Side-chain replacements in an antibody Fv against a Lachnospiraceae protein

The target is a peptidase A2 domain-containing protein from Lachnospiraceae.

Target sequence: MKQYNVPMELMGNILMLDVSLWSKKVNRFRNMMLVFDTGASVTTISKDILYQLGYDISSAKKTRITTASGIAYVDIVTIEKIKIGELIIENLEVYAHSFPEESFSVGVIGLNLMIDFNVLLDFQNRQIIWKEY

Starting Fv, numbered sequentially along each chain: VH: EVKLDETGGGLVQPGRPMKLSCVASGFKFSYYSMNWVRQSPEKGLEWVAQIEPKVLGYETYYSDSVKGRFTISRDDSKSSVYLQMNNLRVEDMGIYYCTGSSKDRDYWGQGTSVTVSS VL: DVVMTQTPLSLPVSLGDQASISCRSSQSYLSGGRPIYVRWYLQKPGQSPKVLIYKNTYRESGVPDRFSGSGSGTDFTLKISRVEAEDLGVYFCSQTHDGRKTFGGGTKLEIK

Predicted structure:
Amino acid sequence: MKQYNVPMELMGNILMLDVSLWSKKVNRFRNMMLVFDTGASVTTISKDILYQLGYDISSAKKTRITTASGIAYVDIVTIEKIKIGELIIENLEVYAHSFPEESFSVGVIGLNLMIDFNVLLDFQNRQIIWKEY
Amino acid sequence: EVKLDETGGGLVQPGRPMKLSCVASGFKFSYYSMNWVRQSPEKGLEWVAQIEPKVLGYETYYSDSVKGRFTISRDDSKSSVYLQMNNLRVEDMGIYYCTGSSKDRDYWGQGTSVTVSS
Amino acid sequence: DVVMTQTPLSLPVSLGDQASISCRSSQSYLSGGRPIYVRWYLQKPGQSPKVLIYKNTYRESGVPDRFSGSGSGTDFTLKISRVEAEDLGVYFCSQTHDGRKTFGGGTKLEIK
Repeated sequence: MKQYNVPMELMGNILMLDVSLWSKKVNRFRNMMLVFDTGASVTTISKDILYQLGYDISSAKKTRITTASGIAYVDIVTIEKIKIGELIIENLEVYAHSFPEESFSVGVIGLNLMIDFNVLLDFQNRQIIWKEY
Repeated sequence: EVKLDETGGGLVQPGRPMKLSCVASGFKFSYYSMNWVRQSPEKGLEWVAQIEPKVLGYETYYSDSVKGRFTISRDDSKSSVYLQMNNLRVEDMGIYYCTGSSKDRDYWGQGTSVTVSS
Repeated sequence: DVVMTQTPLSLPVSLGDQASISCRSSQSYLSGGRPIYVRWYLQKPGQSPKVLIYKNTYRESGVPDRFSGSGSGTDFTLKISRVEAEDLGVYFCSQTHDGRKTFGGGTKLEIK
């Protein structure tokens, strides 16, 4: 039974998590911070970041999603690898989306990344504990 | 009021180092990509280096003309960005601007002059 | 790198004229199909560049509406509907790709 202890950071009232996304362009991990969001069904990454990492969005399949402001269309992209501490998840489907300009977020971690773990938020020690079940 | 104040320029001999500093105020510095851009009469505006904000892992980028010789860094607690320039060449001379950018914002300082001469 | 080519290099005008400045990129798309997005700057004598237009068409706050940007693909244009004395100087276009920036060579807007 493996456990992964991953540092978290609070930026204002927003829970952030350090992750690394595999760049197909340079064949290495690229570090960034994503919003930790159990209210998101699918992990969502900025289109600009996915372009920088070498993922092809121009031929990606699209899907329709319902948001608070109505129906939106998003591209579906498969990330080869995402690393959270020592945890590596391969071939994760994500939504590619253009975030508003006033947002400094580069993406959100959603339930499709979390569902195979028992996930504990440890605010006292500023970490997220991921346990395999 | 947004301000970007470059310092550290001056006269330097070829082969010697120099460090530029830029202190920013009036915007949320830690969220901005920071750059150095230089200008000369012969080459016009030429981008030198970029360092991204914390949420993008502080990733750095360099023009091919300075890669291996220059190092960009930042200190978000001081709202400051730096350019360490090693092994300076005559072709490096010009006015060096500190710039900060986001998707819809682009702030420039007044520049600091770098003269490389024997 | 994406090369940005500006024309003309010098644009003599009379005050009140319309002015048009062209910027052409060496390629129409970046990796993954990302379009080229251009910023336009004005540099007045003795000053640093000031941004006028971002993302091809959007005016920066405080920029008069006589400035307009257009274009897509490889061809981008900055227009000034009625040139005023404060508009004189050197105009630059730029693009950003993978954290790298490239600038056009500049267009000097000057009095005939």

All structures and effects on binding described here are computed predictions, not measurements.

The first candidate combines heavy-chain Y31L/Y32M/D104S with light-chain Y54D. In the starting design, heavy-chain Y31 rests against target M11 and F104, Y32 against F104, and D104 against E101, while light-chain Y54 has no steady partner. Predicted affinity decreases sharply, and the Fv can no longer be placed reliably on the target. Removing both aromatic rings from around target F104 may contribute, but no single replacement can be blamed.

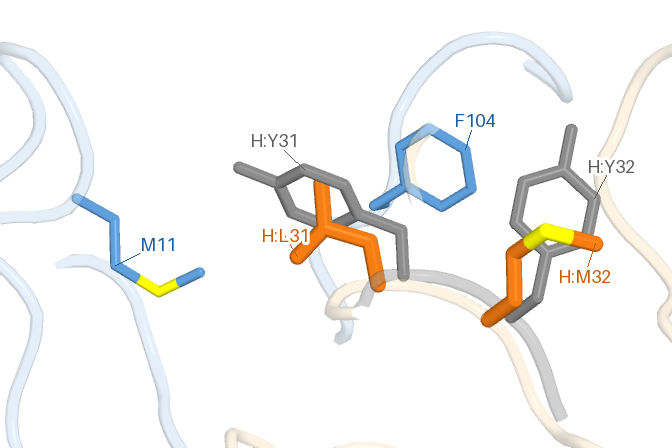
Heavy-chain Y31L/Y32M is overlaid on the earlier pose beside target M11 and F104, with old side chains gray, new ones orange and target residues blue. In every panel, a dashed line is a polar contact in that particular model; the text follows the consensus of the predictions, so the two can differ.

Light-chain D98Y replaces a CDR-L3 aspartate that forms a salt bridge with target K25. The replacement is expected to hurt, so the starting design remains the incumbent. Tyrosine lies against target Q52 instead, a neutral contact that apparently does not make up for the lost charge pair.

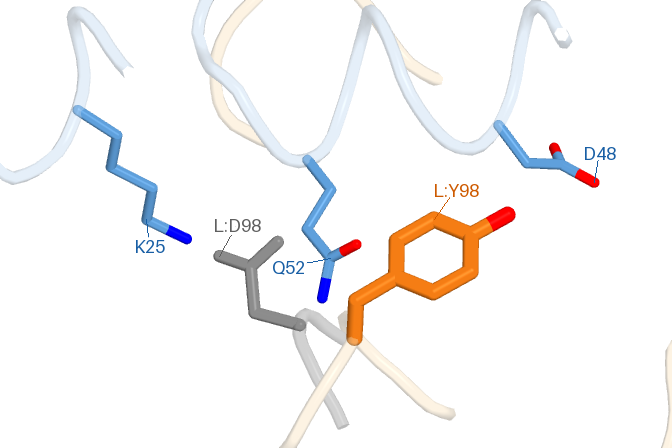
Light-chain D98Y is shown with target K25, D48 and Q52.

Heavy-chain K54E reverses the charge of a CDR-H2 lysine that pairs with target E9 and leans on M33. Predicted affinity decreases greatly. No dependable bound arrangement emerges, probably because an attraction to target E9 has become a repulsion between carboxylates.

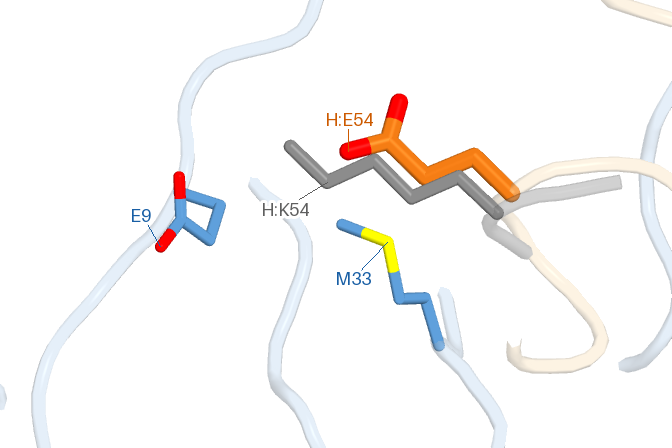
Heavy-chain K54E is shown with target E9 and M33.

Heavy-chain V55W enlarges the neighboring valine, which touches target M11 and M33 and shares a backbone hydrogen bond with M33. This is expected to hurt badly. The modelled complex becomes uncertain, suggesting that the rigid indole is too bulky for a place where the two backbones approach closely.

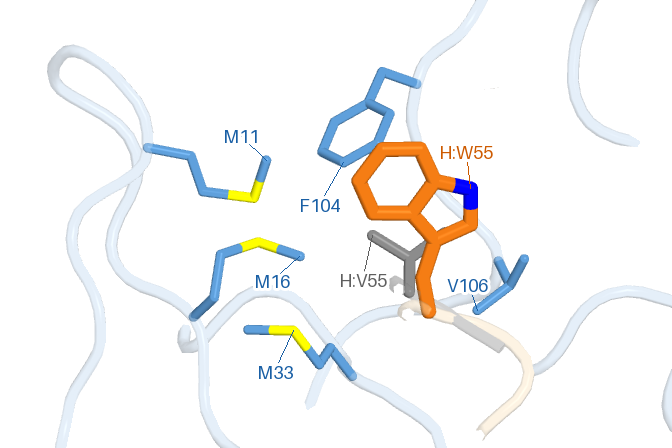
Heavy-chain V55W appears among target M11, M16, M33, F104 and V106.

Light-chain R34I puts a branched hydrocarbon in place of a CDR-L1 arginine lying against target Y51. Predicted affinity decreases. Isoleucine still touches Y51, so the contacts alone do not explain the loss, although arginine's charge or reach may matter.

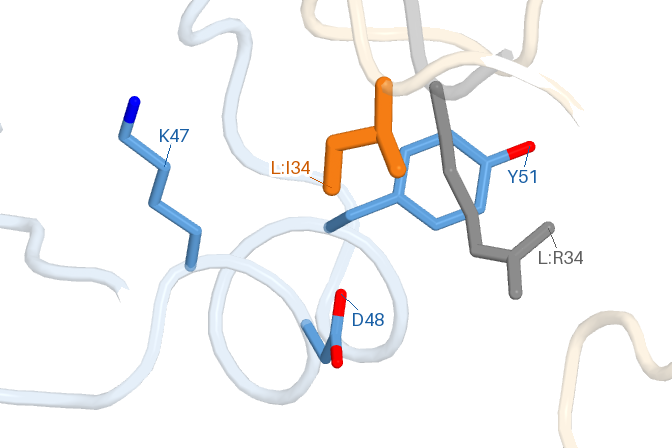
Light-chain R34I is shown with target K47, D48 and Y51.

The next candidate joins heavy-chain P53Y to light-chain S31D. The proline makes no consistent contact, and the serine hydrogen-bonds to target K25. Predicted affinity increases, and this candidate becomes the incumbent. The new tyrosine lies against target F104 and hydrogen-bonds to its backbone, while the aspartate forms a salt bridge with K25. Heavy-chain V55 also reaches target V106. These gains seem to outweigh the loss of the polar links from heavy-chain E52 and L56 to target R30, though the two replacements cannot be credited separately.

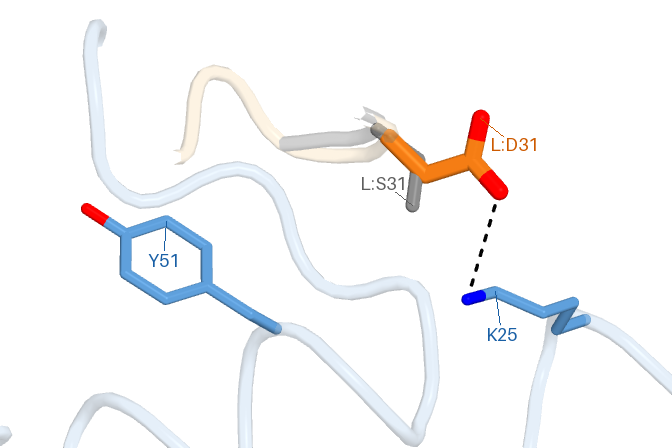
Light-chain S31D is shown with target K25 and Y51.

Heavy-chain G57I adds a side chain where a CDR-H2 glycine only grazes target N31. It is expected to help and is carried forward. Isoleucine covers target N31, M32 and M33, plausibly burying strand surface that glycine leaves open. Contacts also shift elsewhere: heavy-chain K103 settles against target F99 and P100, while heavy-chain E59 loses its salt bridge to target R28.

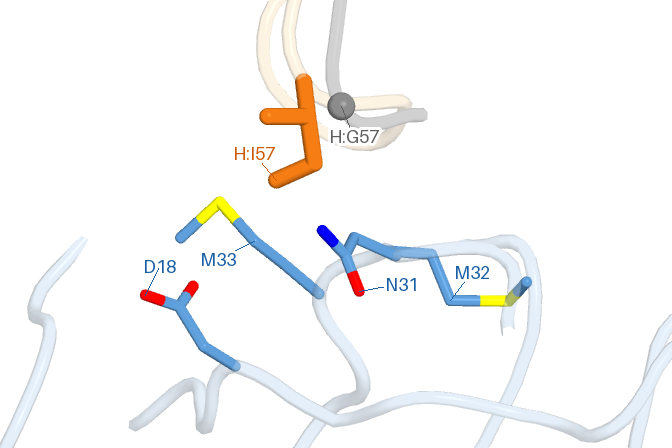
Heavy-chain G57I appears beside target D18, N31, M32 and M33.

Heavy-chain Y31W/E52Q/D106E is then tried with light-chain Y29K. Of the outgoing residues, only heavy-chain Y31 has a steady contact in the incumbent, with target F104. Predicted affinity increases, and all four replacements are kept. Tryptophan spreads across target E102, S103 and F104, whereas the other new residues find no lasting partner. Its broader ring is the most visible explanation, but indirect contributions from the others, including their change in net charge, cannot be excluded.

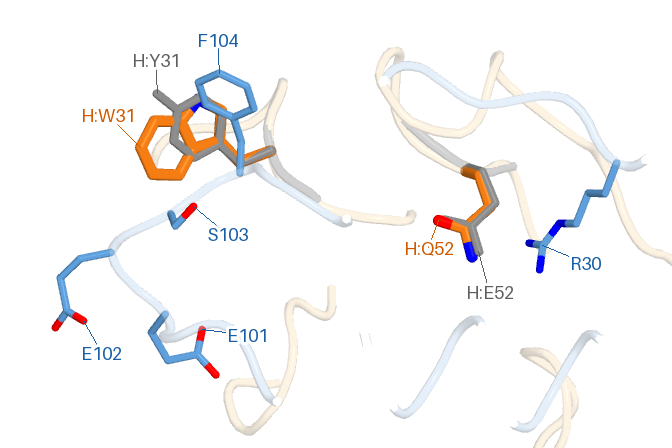
Heavy-chain Y31W/E52Q is shown with target R30, E101, E102, S103 and F104.

Light-chain R34G removes an arginine side chain that now forms a salt bridge with target D48 as well as resting on Y51. The change is expected to hurt, and the incumbent stands. Glycine scarcely reaches Y51, and although light-chain Y37 picks up a hydrogen bond to target D48, heavy-chain K103 and R105 lose contacts with target E101. Taken with the isoleucine result, this suggests that the target helix here prefers a long, positively charged partner.

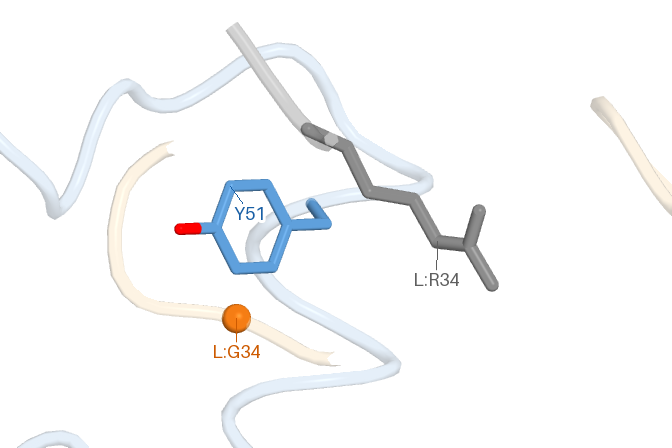
Light-chain R34G is shown near target Y51, with the earlier binder overlaid on the new pose.

Another candidate pairs heavy-chain S102P with light-chain G33Y. The CDR-H3 serine hydrogen-bonds to target E101, and the glycine lightly brushes target Y51 and S58. Predicted affinity decreases steeply. Proline loses the hydrogen bond, adjacent heavy-chain K103 lifts away from target F99, P100 and E101, and the tyrosine merely skims S58. Proline has neither a hydroxyl nor a backbone NH and may reshape the loop, although the tyrosine could share responsibility.

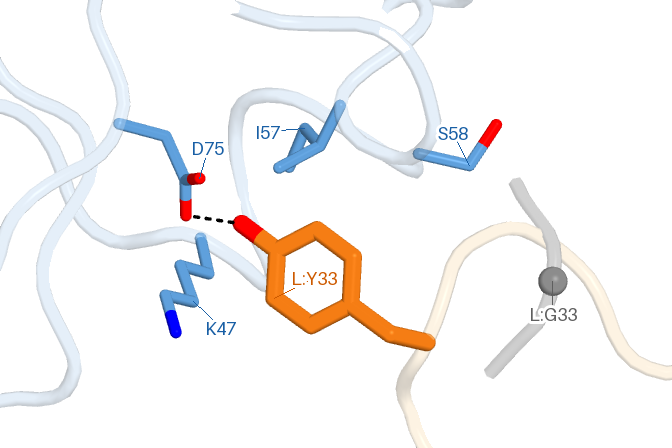
Light-chain G33Y is shown with target K47, I57, S58 and D75, with the earlier binder overlaid on the new pose.

Heavy-chain Y53R exchanges the tyrosine that both touches target F104 and hydrogen-bonds to its backbone. This is expected to hurt severely. Arginine bonds to the backbone of target S103 and F104 but does not reproduce the packing, and heavy-chain V55, S102 and K103 also lose contacts. Hydrogen bonding alone appears insufficient here, and the aromatic ring probably helps seat the target loop.

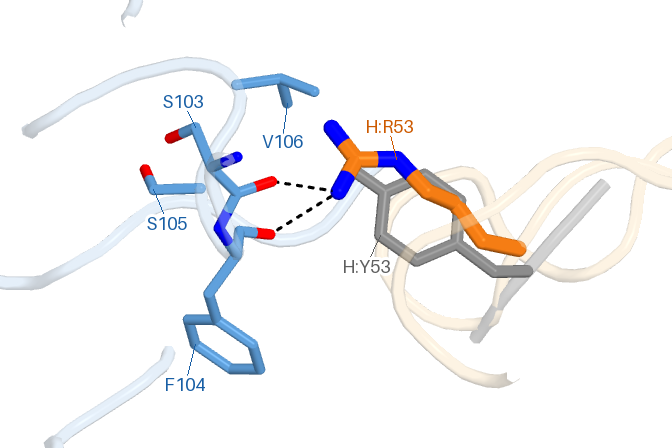
Heavy-chain Y53R appears beside target S103, F104, S105 and V106.

Heavy-chain W31M/V55R alters the tryptophan spanning target E102 to F104 and the valine now nestled among target M11, M33, F104 and V106. A large decrease in predicted affinity follows. Methionine touches only F104. Arginine keeps the backbone bond to M33 and adds a hydrogen bond to the F104 backbone, but its packing shifts to target M16, M33, S105 and V106, and heavy-chain Y53 loses its hold on F104. Reduced loop coverage and a long, charged side chain in a nonpolar site are both plausible causes.

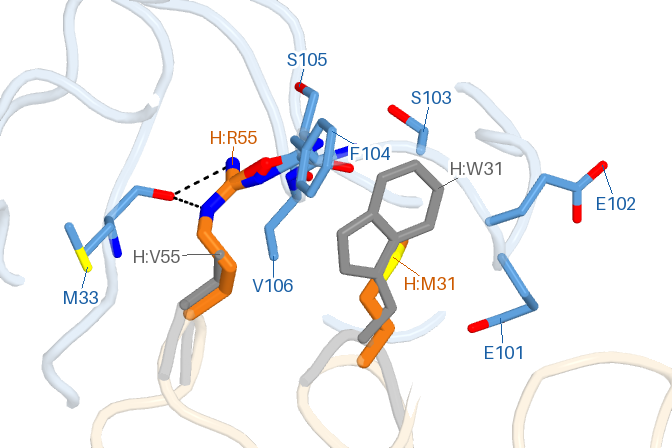
Heavy-chain W31M/V55R is shown with target M33 and the stretch from E101 to V106.

Heavy-chain L56D is combined with light-chain D98Q. The leucine sits against target I49 and V106, while the outgoing aspartate pairs with target K25 and touches Q52. Together the replacements are expected to hurt greatly, and they leave no trustworthy model of the complex. Placing a carboxylate against hydrocarbon side chains is likely to be costly, and neutral glutamine cannot preserve the salt bridge, so either change or both may be at fault.

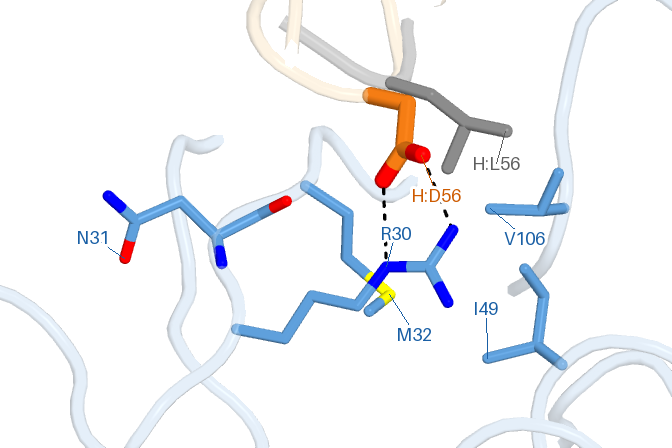
Heavy-chain L56D is shown with target R30, N31, M32, I49 and V106.

Heavy-chain L56M with light-chain G33A changes the same leucine beside target I49 and V106, along with the glycine that skims target Y51 and S58. Predicted affinity decreases. Methionine keeps the leucine's partners and adds target M32, and alanine meets Y51. However, heavy-chain S102 loses its hydrogen bond to target E101, and light-chain D31 fits less closely against target K25. The added local contacts do not explain the outcome, which may reflect a preference for leucine's shape or glycine's backbone freedom.

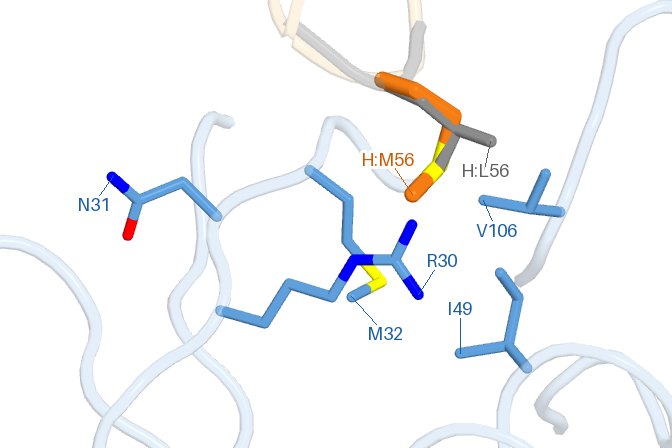
Heavy-chain L56M is shown with target R30, N31, M32, I49 and V106.

The best design overall carries heavy-chain Y31W/E52Q/P53Y/G57I/D106E and light-chain Y29K/S31D. Its predicted affinity is far higher than that of the starting Fv, and its interface is modelled with confidence.

Final sequence: VH: EVKLDETGGGLVQPGRPMKLSCVASGFKFSWYSMNWVRQSPEKGLEWVAQIQYKVLIYETYYSDSVKGRFTISRDDSKSSVYLQMNNLRVEDMGIYYCTGSSKDREYWGQGTSVTVSS VL: DVVMTQTPLSLPVSLGDQASISCRSSQSKLDGGRPIYVRWYLQKPGQSPKVLIYKNTYRESGVPDRFSGSGSGTDFTLKISRVEAEDLGVYFCSQTHDGRKTFGGGTKLEIK

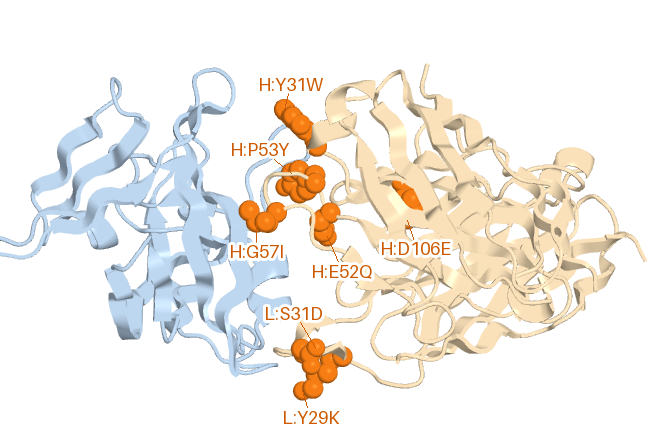
The whole final complex is shown with the target pale blue, the binder pale orange and the side chains that differ from the start as orange spheres.

The predictions favor a binder that fits nonpolar side chains against the target strand around M33 and the loop around F104. On the heavy chain, this means aromatic residues at 31 and 53, a compact valine at 55, leucine at 56 facing target I49 and V106, and isoleucine at 57 along the strand. Heavy-chain S102 through R105 complete the loop contact around target E101. The evidence is most direct for heavy-chain positions 53, 55 and 57, where single replacements isolate an effect.

Around this core, the predictions favor complementary charges: heavy-chain K54 for target E9, light-chain R34 for target D48 and the nearby Y51 ring, and light-chain D31 and D98 for target K25. They argue against reversing or removing these charges, crowding heavy-chain position 55, or trading the ring at heavy-chain 53 for hydrogen bonds alone. With less certainty, because the replacements come in combinations, they also disfavor charge at heavy-chain 55 or 56, proline at heavy-chain 102, and larger residues in place of light-chain G33.